Substitutions in a minibinder against the molybdopterin synthase sulfur carrier subunit

Target, the alphaproteobacterial molybdopterin synthase sulfur carrier subunit: MNLKYFAWIAEIIDKREESLEIPSGIETIGQLIDYLSSIDEAYKKAFEKRKSIKFAVNRVLVNENELISKADEVAFFPPMTGG

Starting binder, a helical protein of 94 residues: NLAAEKLKKARNELRVAFEQGASKAELQQLINNLIDAAEELLRVVERESGSKRKLRLADRAATIAYGGAHEAKNPAQIEKLLKMIYDIADRLQQ

Modelled complex:
């Protein structure tokens, strides 16, 4: 699974991109966030603000209930301020 | 900078297609092209520049491409986002 981080998310995690093997049983964006938060303090710190984070799966904007697979690209980025 | 020019081109193509009422599928492809160009620029800046300011500008262009194009719902909002991307690309060429 390819993971991409932008803006303050990338700064907290200290990575912009990584390829990570995801355990079986992780089926949603929400479960992926919980897993990442469990394996390293940097992820946990970044995802404390998960309500301020938008998600894209294969470049399509999604919510936390979106199903994911091991071949997916998942991007984490902040919302645009105002309009 | 070739990556910055590709970003400007992708931004212009999306703006023209939006103004002409392009199909949903065509707009999605052009949004994907915009994201590709912004990410390429980010990788180039990260690889070739020691400037944190330039890196943050390239990161912002990619962030805008991912979130802004998908979230924009009206012509004025799209125009604003595409202007922001163009201005960032232009700054990175200077």

The site centers on the target's strand residues Phe6, Ala56, Ala75 and Phe77, with Pro78 and Met80 in an adjoining loop. The target's positively charged Lys4, Arg16 and Arg59 border this nonpolar surface, which the binder meets mainly with helices 2 and 3. All structures and binding changes here are computational predictions, not measurements. Each trial alters the best binder so far, called the template.

1. Changing leucine 42 to asparagine in helix 2 is predicted to weaken binding. Leucine rests against the target's Phe6 and Arg16, whereas asparagine hydrogen-bonds to Arg16 and leaves the ring. The polar bond seems a poor exchange for nonpolar contact, and the template keeps Leu42.

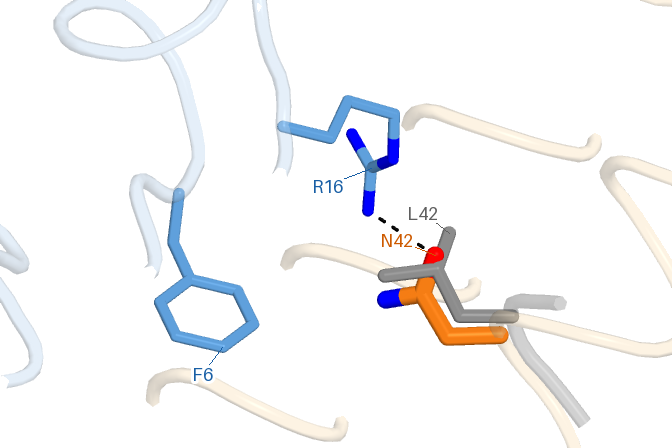
Leucine 42 to asparagine beside target Phe6 and Arg16, with the old side chain gray, the new one orange and target residues blue. These views use one predicted model apiece and draw its polar contacts as dashes; the text counts only contacts that most of the models share.

2. The substitution of aspartate 59 to tyrosine, in helix 3, is predicted to destabilize the complex severely. Aspartate forms a salt bridge with the target's Arg16, hydrogen-bonds to its Ala7 backbone and touches Phe6. The variant cannot be placed reliably, so its contacts are unknown, but a bulky neutral ring is unlikely to reproduce the carboxylate's bonds. Asp59 stays.

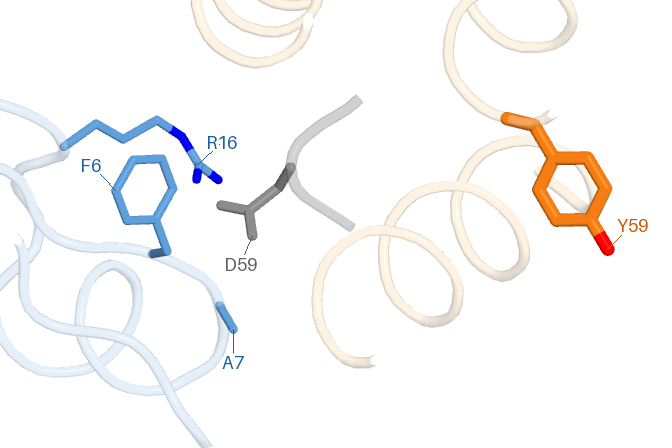
Aspartate 59 to tyrosine, with the variant laid onto the earlier pose near target Phe6, Ala7 and Arg16.

3. In helix 3, threonine 63 to isoleucine is predicted to stabilize the complex. Threonine touches the target's Pro78, while isoleucine also reaches Phe77 and Met80. Replacing a hydroxyl with hydrocarbon probably suits this nonpolar patch, even though the binder's Tyr66 loses a hydrogen bond to target Glu73. This variant becomes the template.

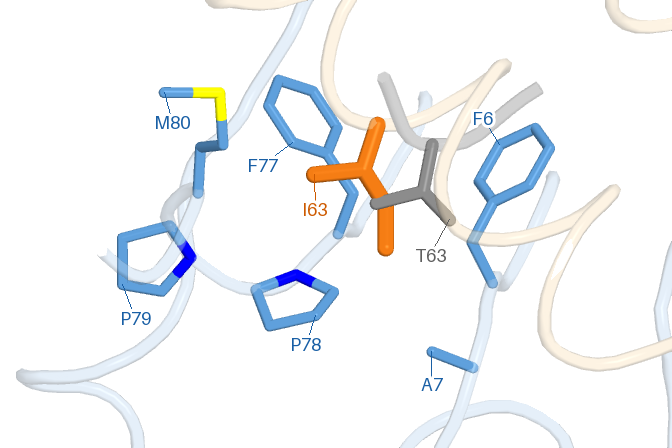
Threonine 63 to isoleucine among target Phe77, Pro78 and Met80.

4. Changing aspartate 36 to leucine in helix 2 leaves predicted binding about the same. A salt bridge with the target's Arg59 gives way to packing against that residue. Arginine has a hydrocarbon stem as well as a charged tip, so one contact may offset the other. The template retains Asp36.

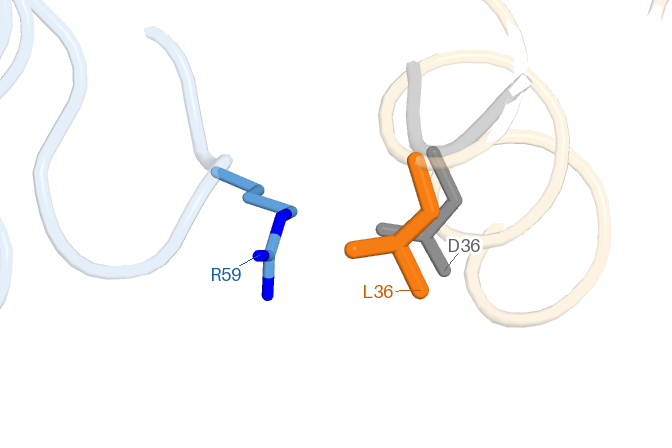
Aspartate 36 to leucine beside target Arg59.

5. Shortening isoleucine 63 to valine has little effect on the predicted stability of the complex. Valine preserves contact with the target's Phe77 and Pro78 but falls short of Met80, suggesting that nonpolar character matters more here than the extra reach. Ile63 remains.

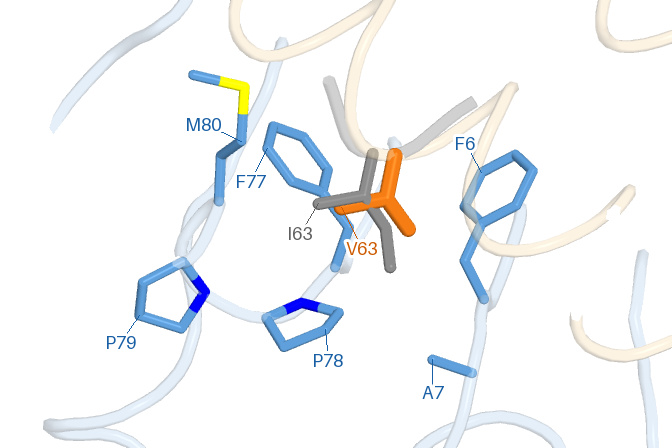
Isoleucine 63 to valine near target Phe77, Pro78 and Met80.

6. Enlarging leucine 42 to phenylalanine is predicted to destabilize the complex. The new ring lies against the target's Arg16 instead of Phe6, and the binder's Glu46 loses its salt bridge to Arg16. Both replacements at position 42 abandon Phe6, so leucine's fit against that ring probably matters. The template is unchanged.

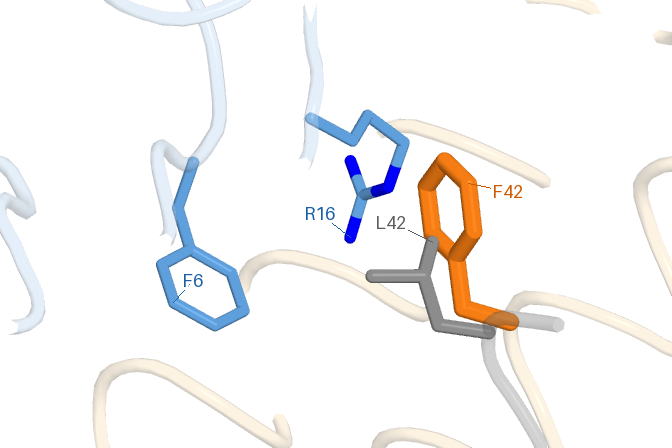
Leucine 42 to phenylalanine with target Phe6 and Arg16.

7. The substitution of isoleucine 63 to aspartate is predicted to weaken binding greatly. Aspartate touches the target's Ala7 and hydrogen-bonds to its backbone, but gives up Phe77, Pro78 and Met80. The likely costs are the lost packing and the removal of water from a charged group near a nonpolar surface. Isoleucine is kept.

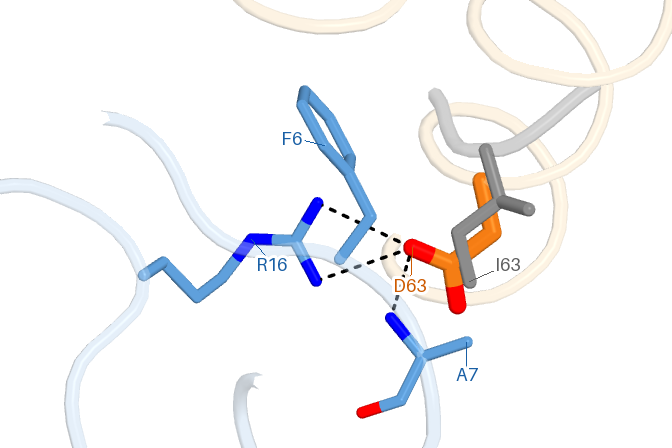
Isoleucine 63 to aspartate near target Phe6, Ala7 and Arg16, with the old binder laid onto the new pose.

8. Changing aspartate 36 to tryptophan is predicted to weaken binding. The ring packs against the target's Arg59 in place of the salt bridge, and the binder's Asn32 loses its hydrogen bond to that arginine's backbone. Leucine incurs the same losses without a penalty, so these contacts do not explain the result, though bulk may contribute. Asp36 stays.

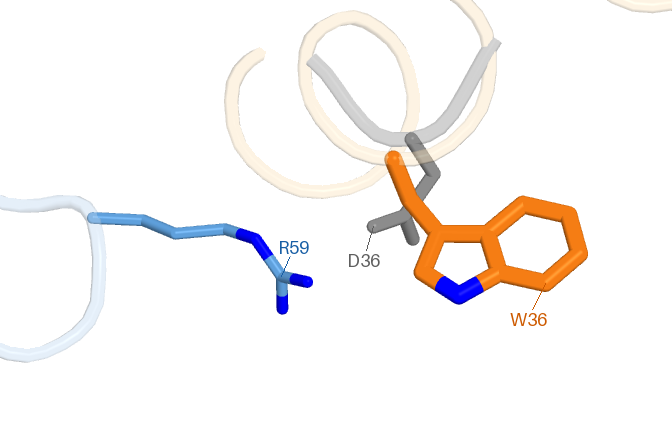
Aspartate 36 to tryptophan beside target Arg59.

9. In helix 3, alanine 62 to leucine is predicted to destabilize the complex sharply. Both side chains touch the target's Phe6, but with leucine present the binder's Glu39 and Leu42 no longer do. The larger group appears to crowd its neighbors away from the ring, and the template keeps alanine.

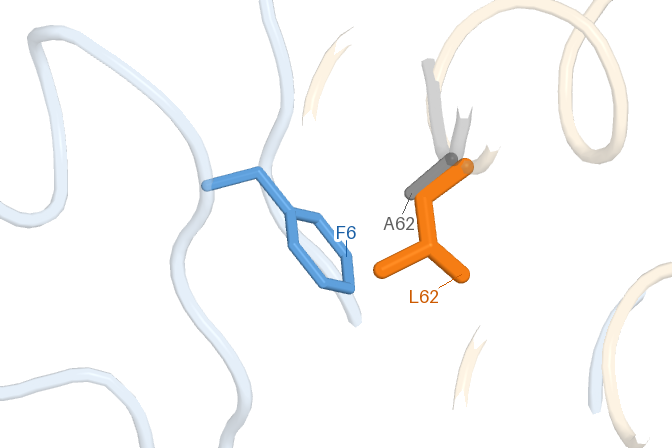
Alanine 62 to leucine against target Phe6.

10. Changing histidine 70 to glutamine, also in helix 3, is predicted to strengthen binding. In the template, histidine simply rests on the target's Leu61. Glutamine keeps that contact, adds Val60 and hydrogen-bonds to the backbone of target Arg59 and Leu61. Its flexible side chain ends in an amide that can both donate and accept hydrogen bonds, which plausibly suits this loop. Gln70 enters the template.

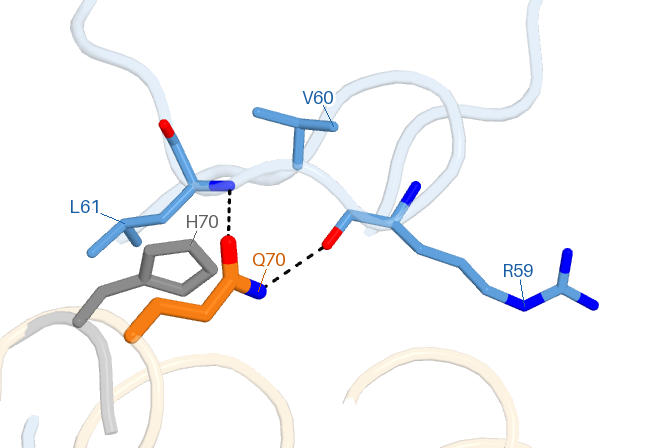
Histidine 70 to glutamine beside target Arg59, Val60 and Leu61.

11. Lengthening aspartate 36 to glutamate makes no appreciable difference to predicted binding. The charge is preserved, yet glutamate only grazes the target's Arg59. Together with the leucine result, this suggests that a salt bridge from position 36 is dispensable. The substitution is not adopted here.

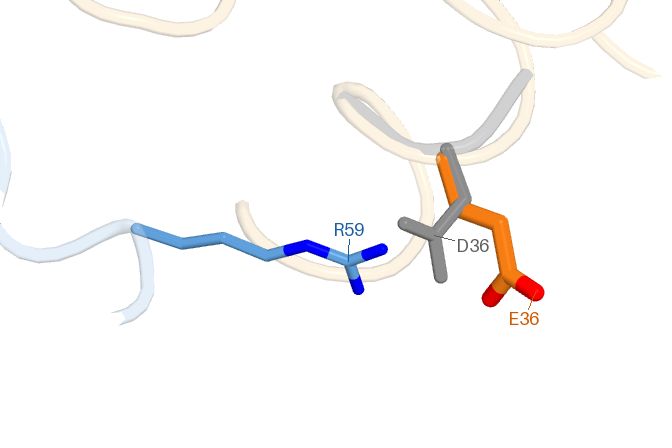
Aspartate 36 to glutamate near target Arg59.

12. The combination of arginine 11 to isoleucine in helix 1, aspartate 36 to glutamate in helix 2 and lysine 80 to glutamine in helix 4 is predicted to stabilize the complex. Binder position 11 makes no lasting target contact before or after. Gln80, unlike the lysine, brushes the target's Gly83, while Glu36 again grazes target Arg59, which regains a salt bridge with the binder's Glu39.

Since Glu36 alone is neutral, the gain presumably involves the other substitutions, perhaps by reducing positive charge opposite a positively bordered site. The contacts do not settle the cause. All three pass into the template.

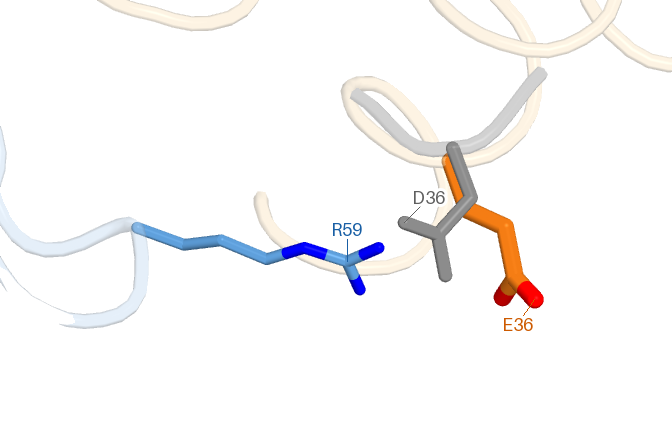
Aspartate 36 to glutamate, from the combined variant, near target Arg59.

13. Together, glutamate 39 to aspartate in helix 2, arginine 60 to glutamate in helix 3 and methionine 84 to alanine in helix 4 leave predicted stability essentially unchanged. Glu39 forms salt bridges with the target's Lys4 and Arg59, but the shorter aspartate reaches only Lys4. Binder position 84 loses its packing on target Met80, and position 60 its faint contact there. The binder's Glu36 now pairs with Arg59, possibly compensating. None of the three is retained.

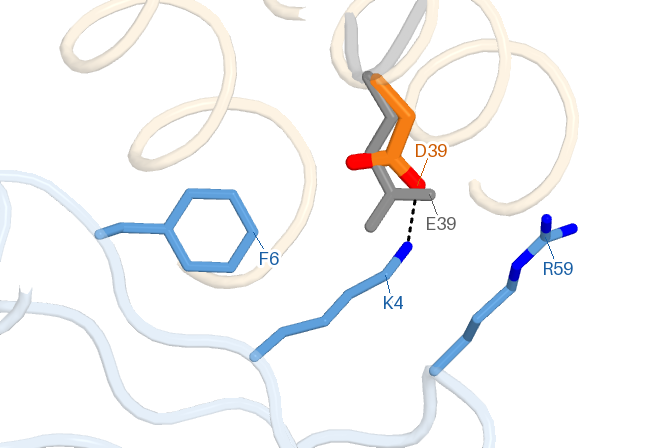
Glutamate 39 to aspartate with target Lys4, Phe6 and Arg59.

14. Predicted binding is about level after changing glutamine 28 to leucine and isoleucine 35 to glutamine in helix 2, along with methionine 84 to tyrosine. Position 28 loses contact with the target's Val60. Gln35 keeps isoleucine's packing on target Arg59 and adds a hydrogen bond to its backbone, while Tyr84 touches target Met80 as methionine does. Gains and losses may cancel, and the template stands.

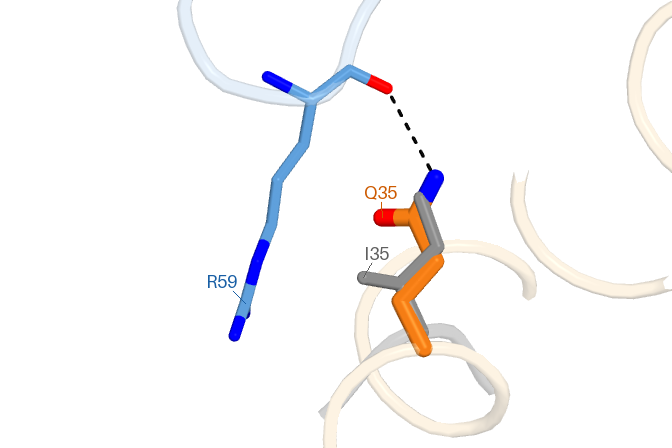
Isoleucine 35 to glutamine beside target Arg59.

15. Combining isoleucine 63 to leucine and glutamate 71 to lysine in helix 3 with methionine 84 to glutamate is predicted to destabilize the complex. Leu63 keeps the target's Pro78 but loses Met80, which Glu84 hardly reaches. Lys71 still touches target Leu61, but replaces a salt bridge to target Lys54 with neighboring positive charges. Repulsion and reduced packing are both plausible causes and cannot be separated here. The set is dropped.

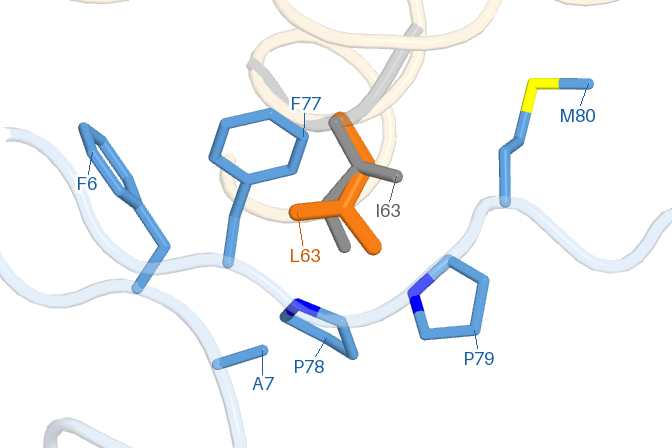
Isoleucine 63 to leucine near target Phe77, Pro78 and Met80.

16. In helix 4, leucine 81 to asparagine is predicted to weaken binding. Asparagine still touches the target's Met80, but the binder's Met84 loses its contact there. A polar amide is probably a poorer partner for methionine and may unsettle the surrounding packing. Leu81 stays.

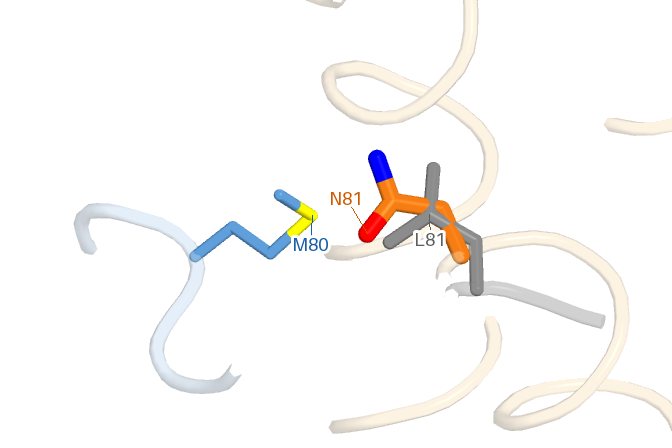
Leucine 81 to asparagine against target Met80.

The best design is the template from trial 12, predicted to bind far more strongly than the starting binder. It carries threonine 63 to isoleucine, histidine 70 to glutamine, arginine 11 to isoleucine, aspartate 36 to glutamate and lysine 80 to glutamine, and its interface is modelled with confidence.

Final binder: NLAAEKLKKAINELRVAFEQGASKAELQQLINNLIEAAEELLRVVERESGSKRKLRLADRAAIIAYGGAQEAKNPAQIEQLLKMIYDIADRLQQ

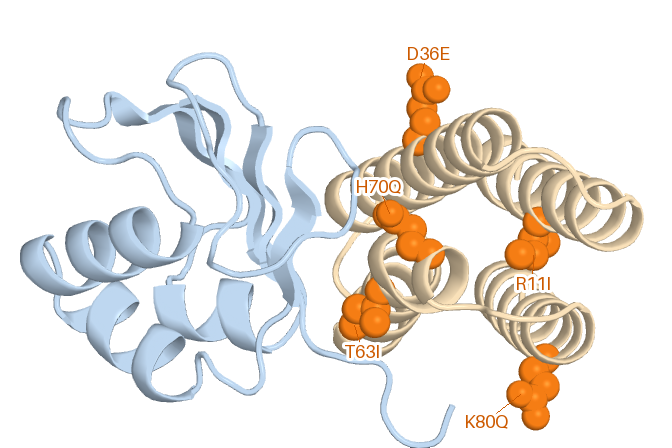
The whole final complex, with the target pale blue, the binder pale orange and side chains that differ from the start as orange spheres.

For this target, the predictions favor closely fitted nonpolar side chains at the center of the interface. The target's Phe6 is best met by leucine at binder position 42 and a small alanine at 62, alongside Tyr66, which spans the strand surface but is never varied. The patch around target Pro78 and Met80 suits isoleucine or valine at 63 and leucine at 81.

At the margins, the predictions favor aspartate at binder position 59, bonding to target Arg16 and the Ala7 backbone, and glutamine at 70, bonding to the backbone of the loop from target Arg59 to Leu61. The binder's Glu39, Glu46 and Glu71 complement the positive border, though their individual contributions are not isolated. Position 36 tolerates aspartate, glutamate or leucine. The changes to avoid are added bulk at 42 and 62, tyrosine at 59, tryptophan at 36, a negative charge at 63, and asparagine in place of leucine at 42 or 81.